Side-chain swaps in a nanobody against a four helix bundle protein

The target is a four helix bundle protein from Cyclobacteriaceae: MKNIIVEKTFEFSIKILDSYFYLQSKHHYKLAEQIVKSGTSIGANVVEAQVAQSLKDFISKLEIASKEARETDYWLSLFDREELLQPFEGYCFLKSEIGEIIKILNSIIISFKRKLKTH

The starting nanobody, numbered sequentially along its chain, is: EVQLLESGGGEVQPGGSLRLSCAASGFALDDYAMSWYRQAPGKQREWVSFIFDSGKTFYAESVKGRFTISRDNAKNTLYLQMSSLRAEDTAVYYCATLYDPEDPMSPYLTGRYWGQGTLVTVKP

All structures and binding effects described here are inferred by computation, not measured.

What happens when the binder changes aspartate 30 to glycine in CDR1 and tyrosine 99 to leucine in CDR3?

Prediction: The mutant ranks worse than the start and cannot be placed reliably on the target. Asp30 has no steady contact, while Tyr99 hydrogen-bonds to target Ser111 and rests against Phe112 and Lys115. Leucine cannot make that bond, and glycine may loosen CDR1, so either swap could be responsible.

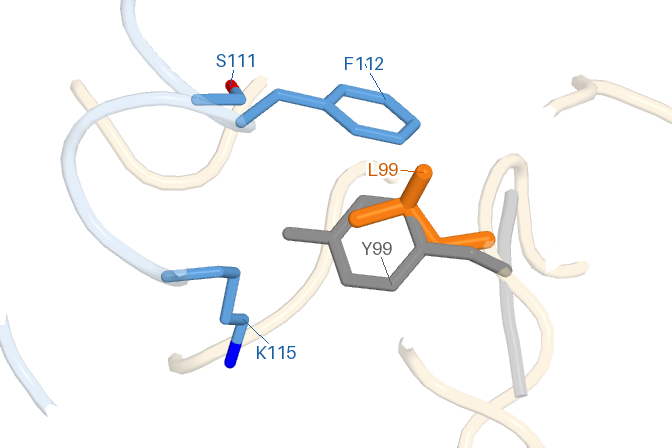
Tyrosine 99 to leucine, with the old side chain gray, the new one orange, and target Ser111, Phe112 and Lys115 blue. These views use one predicted model apiece and draw its polar contacts as dashes; the description keeps to bonds found in a majority of the models.

How does the start respond to aspartate 31 to glutamate in CDR1 and phenylalanine 58 to glutamine in CDR2?

Prediction: Predicted affinity decreases sharply, and no dependable pose emerges. Asp31 makes no lasting contact, but the binder's Phe58 lies across target Lys103, Ile104 and Ser107. Replacing that flat, nonpolar ring with a flexible amide seems the likelier cause.

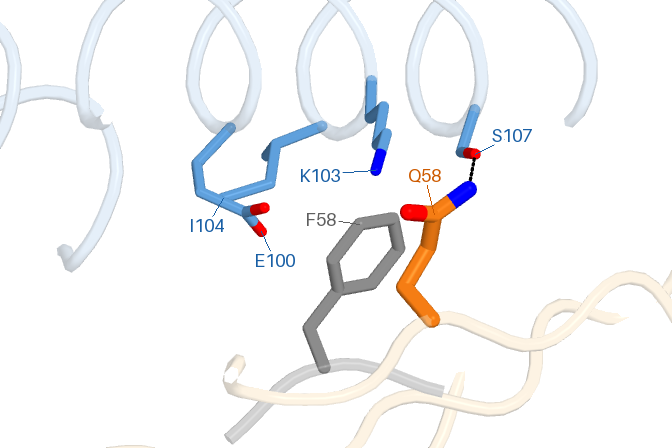
Binder phenylalanine 58 to glutamine, beside target Glu100, Lys103, Ile104 and Ser107.

What about phenylalanine 52 to glycine in CDR2, with threonine 110 to leucine in CDR3?

Prediction: The calculation strongly disfavors the pair. In the start, Phe52 covers target Ser107 and Ile108, whereas Thr110 only grazes target Met1 and Asn3. The mutant's placement is uncertain, but glycine would leave a gap where the ring meets the helix.

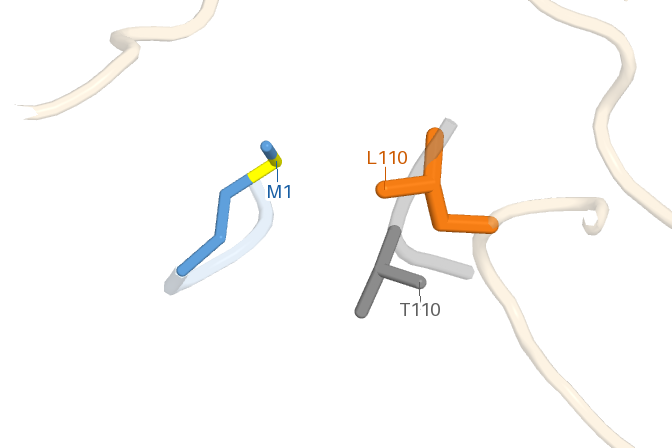
Threonine 110 to leucine, near target Met1.

What follows from aspartate 53 to tyrosine in CDR2 and tyrosine 108 to leucine in CDR3?

Prediction: This mutant ranks far below the start, with no trustworthy pose. Asp53 hydrogen-bonds to target Ser111 and forms a salt bridge with Arg114, a charge pairing that neutral tyrosine cannot keep. That loss probably matters more than altering Tyr108, which only brushes target Gln50 and Phe112.

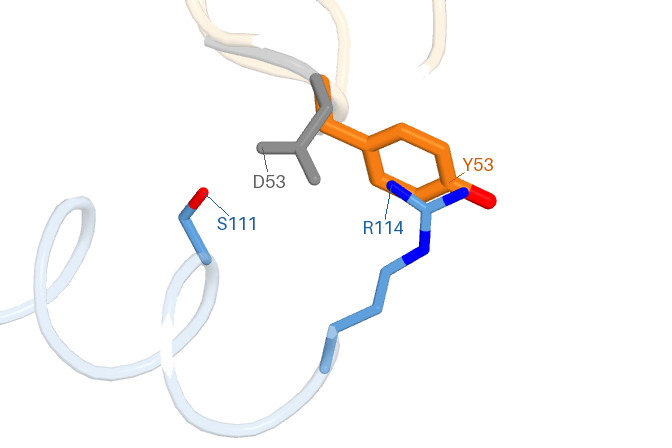
Aspartate 53 to tyrosine, overlaid on the earlier design's pose beside target Ser111 and Arg114.

How does CDR3 take proline 104 to methionine together with leucine 109 to glutamine?

Prediction: The swaps are predicted to diminish binding greatly, and the complex is left unresolved. Pro104 sits against target Lys115 and His119, and Leu109 against target Phe58, Ile108 and Phe112. A polar amide is probably a poor match for that hydrophobic cluster, and losing proline may also slacken the loop.

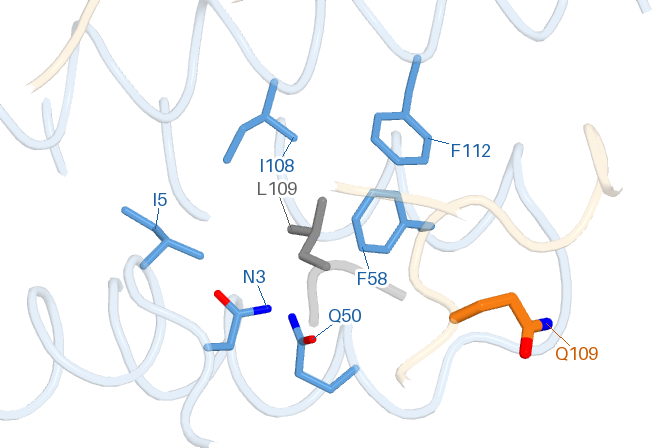
Leucine 109 to glutamine, superimposed on the earlier design's pose among target Phe58, Ile108 and Phe112.

And if the same positions take proline 104 to tyrosine and leucine 109 to histidine?

Prediction: The result is again much worse than the start, without a credible pose. Both new residues are aromatic, yet histidine is more polar than leucine and differently shaped, which may suit the target's hydrophobic cluster badly. Since Pro104 changes in both mutants, the two positions cannot be judged separately.

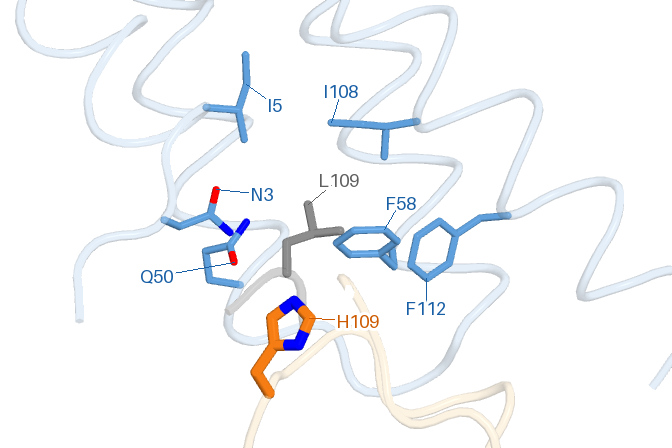
Leucine 109 to histidine, overlaid on the earlier design's pose near target Asn3, Phe58, Ile108 and Phe112.

What is the effect of methionine 105 to glutamine and tyrosine 108 to arginine, both in CDR3?

Prediction: The modelled interface improves, and both swaps enter the best design so far. Met105 contacts target Leu55 and His119, while Gln105 keeps only His119. Tyr108 skims target Gln50 and Phe112, and Arg108 just Phe112. These contacts do not explain the gain, though polar side chains may suit the rim of the interface.

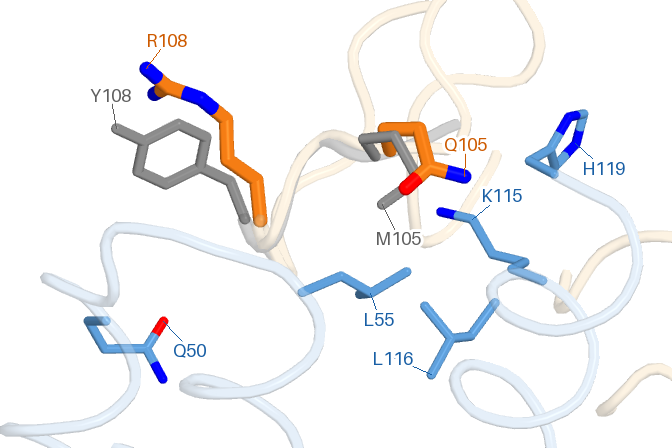
Methionine 105 to glutamine and tyrosine 108 to arginine, with target Gln50, Leu55, Lys115 and His119.

From this design, what comes of binder phenylalanine 58 to glutamate and arginine 108 to leucine?

Prediction: The mutant ranks worse. Glu58 merely grazes target Lys103, giving up the ring's packing there and on Ile104 and Ser107. Leu108 lightly touches target Gln50 and Phe112, and binder Leu109 gains contact with Gln50. An opposite charge near the lysine apparently does not substitute for nonpolar surface.

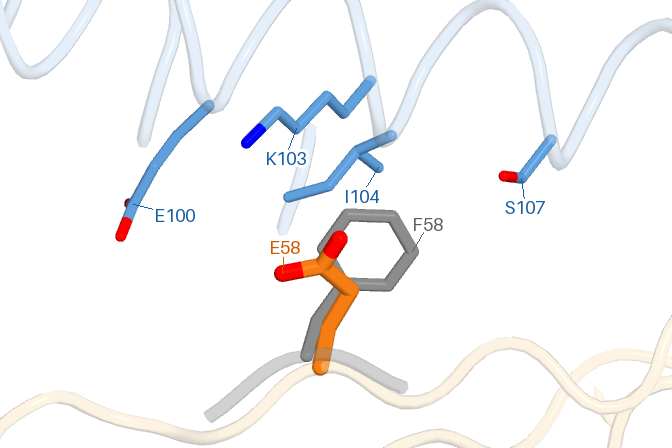
Binder phenylalanine 58 to glutamate, facing target Glu100, Lys103, Ile104 and Ser107.

How do lysine 56 to arginine in CDR2 and proline 107 to phenylalanine in CDR3 fare?

Prediction: Predicted affinity is essentially unchanged, and neither swap is kept. Pro107 meets target Ser54 and Phe58, and phenylalanine adds Ala52, Leu55 and Phe112. Where Lys56 brushes target Ser107, Arg56 presses against target Lys103, bringing positive charges together. Binder Gln105 also loses target His119, so gains and costs may cancel.

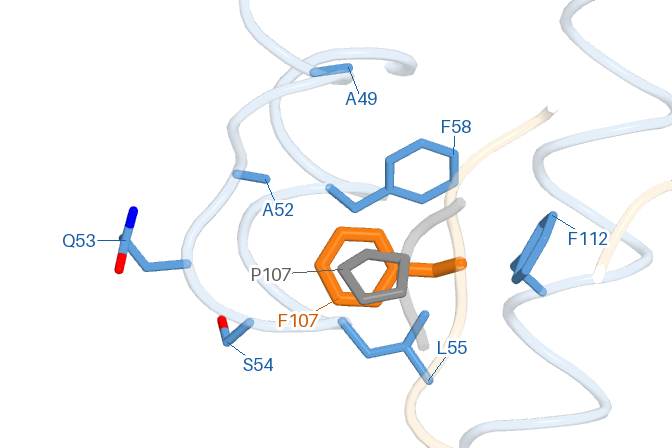
Proline 107 to phenylalanine, among target Ala52, Ser54, Leu55, Phe58 and Phe112.

What if CDR3 receives tyrosine 99 to lysine and leucine 109 to valine?

Prediction: Expected binding falls steeply, and the pose becomes uncertain. In the best design so far, Tyr99 lies against target Ser111, Phe112 and Lys115, and Leu109 against target Asn3, Phe58, Ile108 and Phe112. The new lysine could repel Lys115, while valine may be too short to fill leucine's place.

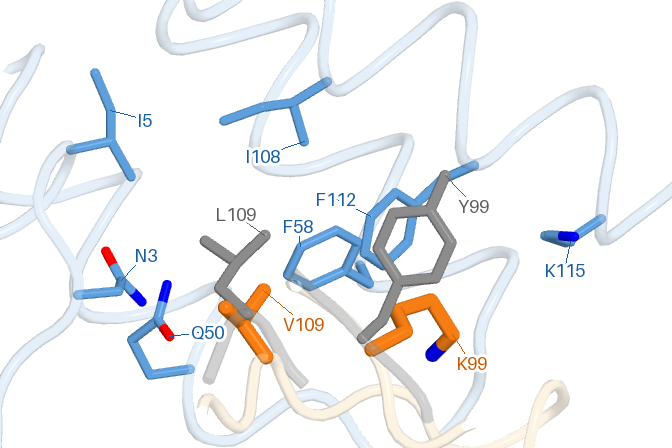
Leucine 109 to valine and tyrosine 99 to lysine, with target Phe58, Ile108, Phe112 and Lys115.

Where does the binder stand after phenylalanine 58 to tyrosine and glutamine 105 to glycine?

Prediction: It ranks far worse and has no reliable placement. Tyrosine adds only a hydroxyl, but that group may be hard to accommodate where the ring meets target Lys103, Ile104 and Ser107. Alternatively, glycine removes the side chain touching target His119 and may make CDR3 too flexible.

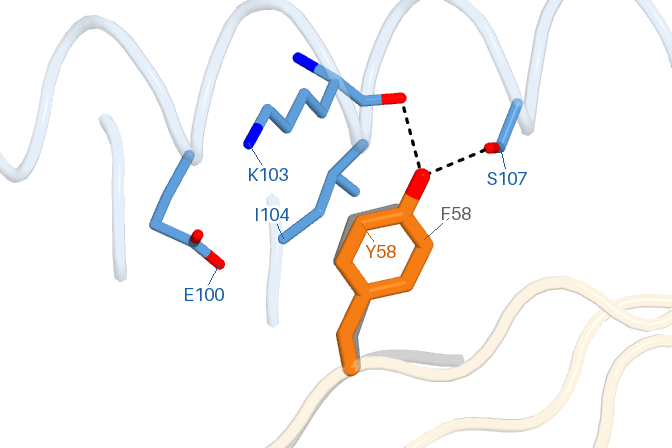
Binder phenylalanine 58 to tyrosine, alongside target Glu100, Lys103, Ile104 and Ser107.

What do aspartate 30 to serine and phenylalanine 58 to proline do to the binder?

Prediction: They are heavily disfavored by the calculation, which settles on no clear pose. Asp30 has no stable target contact to lose. Proline cannot reproduce the ring's reach across target Lys103, Ile104 and Ser107, and it may distort the binder's strand as well.

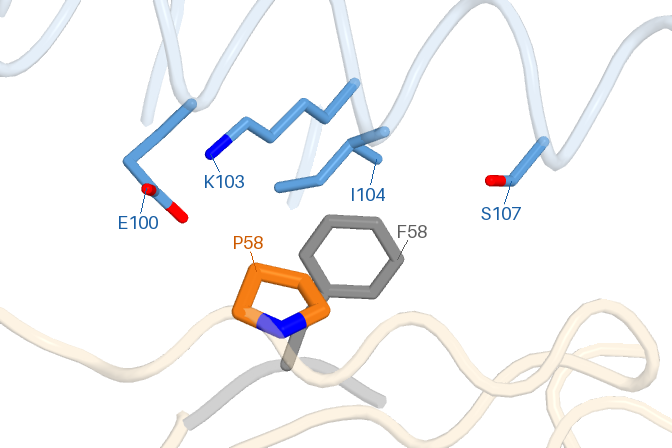
Binder phenylalanine 58 to proline, next to target Lys103, Ile104 and Ser107.

How about aspartate 53 to glutamine, with alanine 96 to tryptophan at the base of CDR3?

Prediction: Predicted affinity decreases greatly, leaving the docking in doubt. Glutamine can hydrogen-bond, as Asp53 does with target Ser111, but it is longer and has no charge to offer target Arg114. Ala96 lacks a steady target contact, though tryptophan there could crowd the nanobody's own structure.

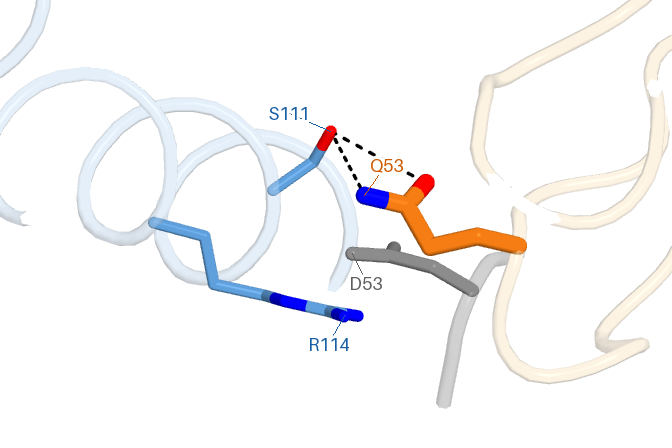
Aspartate 53 to glutamine, near target Ser111 and Arg114.

What results from binder phenylalanine 58 to valine and alanine 96 to valine?

Prediction: The mutant falls far behind the best design so far and yields no convincing complex. Valine is nonpolar but probably too small to span target Lys103, Ile104 and Ser107, suggesting that shape matters alongside hydrophobicity. Added bulk at binder position 96 may contribute indirectly.

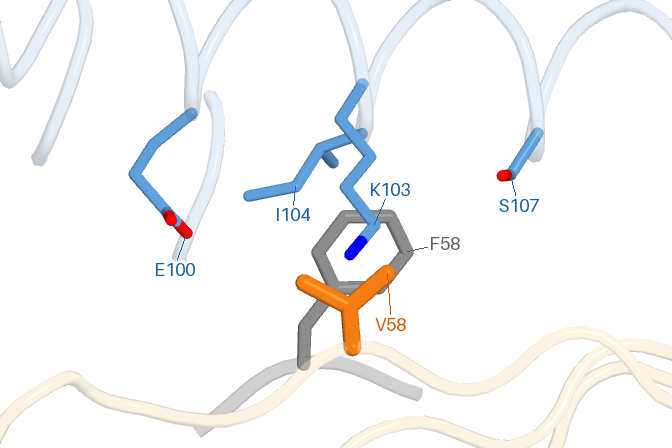
Binder phenylalanine 58 to valine, with target Glu100, Lys103, Ile104 and Ser107.

What happens with tyrosine 99 to glycine and serine 106 to asparagine in CDR3?

Prediction: The pair is predicted to boost binding, and both swaps are carried forward. Gly99 gives up tyrosine's packing on target Ser111, Phe112 and Lys115, only grazing Phe112, and Asn106 loses serine's faint contacts with the latter two. Other binder residues step in: Tyr32 meets Lys115, Asp53 packs against target Arg114, and Leu98 takes over Phe112 from Leu109. Removing the large ring may let its neighbors settle closer, though neither swap is tested alone.

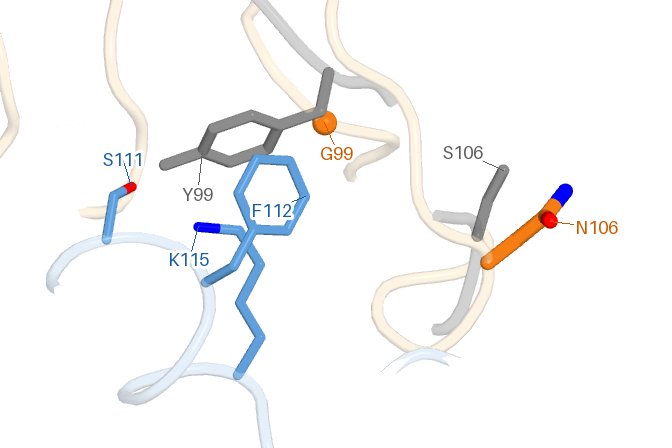
Tyrosine 99 to glycine and serine 106 to asparagine, beside target Ser111, Phe112 and Lys115.

How does this design respond to phenylalanine 50 to threonine in CDR2 and glutamine 105 to aspartate?

Prediction: It ranks about the same, so the swaps are left behind. Threonine retains the ring's contact with target Ile4. Gln105 now hydrogen-bonds to the backbone of target Lys115, whereas Asp105 only skims target Ser54 and Leu55. Binder Leu109 loses its packing on target Asn3, but Phe52 gains target Ile4 and Thr110 gains target Met1, perhaps evening the balance.

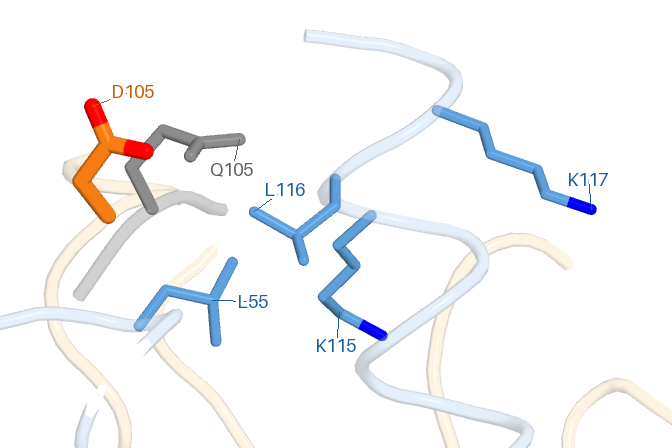
Glutamine 105 to aspartate, with target Leu55, Lys115, Leu116 and Lys117.

What about phenylalanine 50 to tyrosine and serine 54 to threonine, both in the binder's CDR2?

Prediction: Predicted affinity increases, making this the best design so far. Tyr50 preserves the packing on target Ile4 and adds a hydrogen bond to Asn3. Binder position 54 trades a light touch on target Arg114 for one on Ile110, and binder Leu98 gains target Ile108. The new hydrogen bond is a plausible reason, although threonine may share the credit.

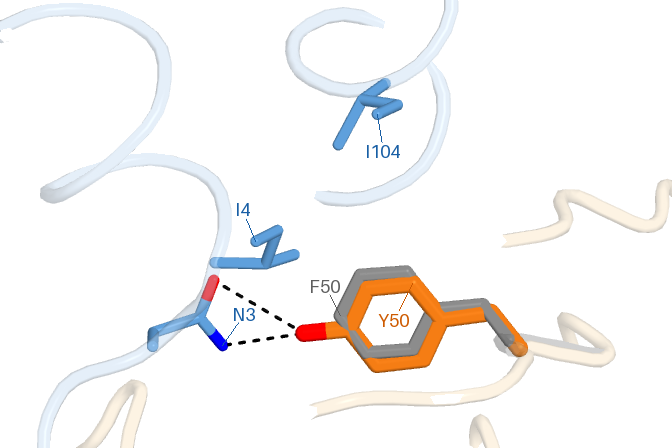
Phenylalanine 50 to tyrosine, near target Asn3, Ile4 and Ile104.

What follows from glutamine 105 to phenylalanine and proline 107 to leucine in CDR3?

Prediction: The modelled interface deteriorates. Phe105 finds no steady partner, losing glutamine's bond to the target Lys115 backbone and its contact with His119. Leu107 keeps proline's contacts with target Leu55 and Phe58 and adds Ser54, but binder Leu98 loses target Ile108. The extra hydrophobic bulk seems not to repay those losses.

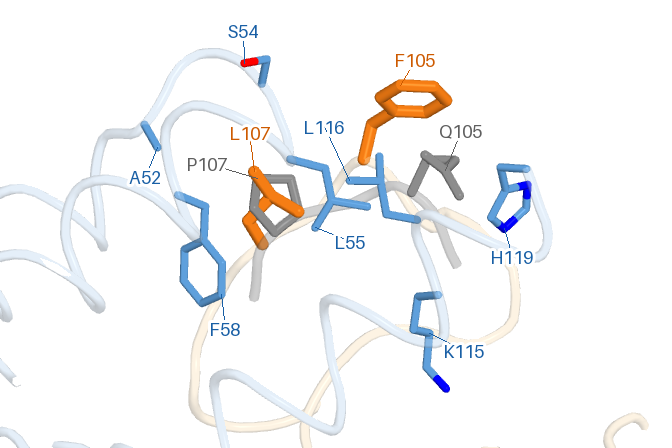
Proline 107 to leucine and glutamine 105 to phenylalanine, among target Ser54, Leu55, Phe58, Lys115 and His119.

The best design overall carries Tyr50, Thr54, Gly99, Gln105, Asn106 and Arg108. It ranks far better than the start, and its interface is predicted with confidence.

Its sequence is: EVQLLESGGGEVQPGGSLRLSCAASGFALDDYAMSWYRQAPGKQREWVSYIFDTGKTFYAESVKGRFTISRDNAKNTLYLQMSSLRAEDTAVYYCATLGDPEDPQNPRLTGRYWGQGTLVTVKP

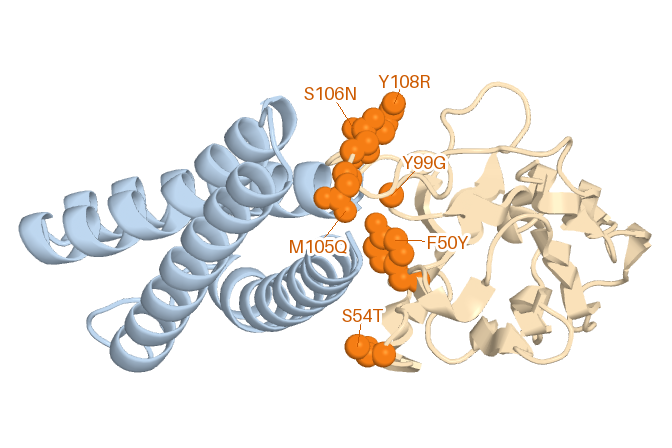
The whole final complex, with the target pale blue, the binder pale orange and the side chains that differ from the start as orange spheres.

In the binder's CDR2, the predictions favor phenylalanines at 52 and 58, covering the target helix from Lys103 to Ile108, and aspartate at 53 to pair with target Ser111 and Arg114. At 50 they favor tyrosine, which serves both target Ile4 and Asn3. Framework Trp47 also meets Ile4, while Tyr37, Arg45 and Trp114 surround target Met1.

In CDR3, they favor leucines at 98 and 109 against the target's hydrophobic Phe58, Ile108 and Phe112, with Pro107 beside target Leu55 and Pro104 beside target His119. The preferred loop has polar Gln105 bonding to the target Lys115 backbone, and Gly99 paired with Asn106, an arrangement in which CDR1's Tyr32 also reaches that lysine.

Because the swaps come in pairs, lessons about single positions remain inferences. The calculations disfavor mutants that replace binder Phe58, strip the ring from 52, remove the charge at 53, or put a polar or shorter side chain at 109, and they show no gain from those that enlarge the side chain at 107.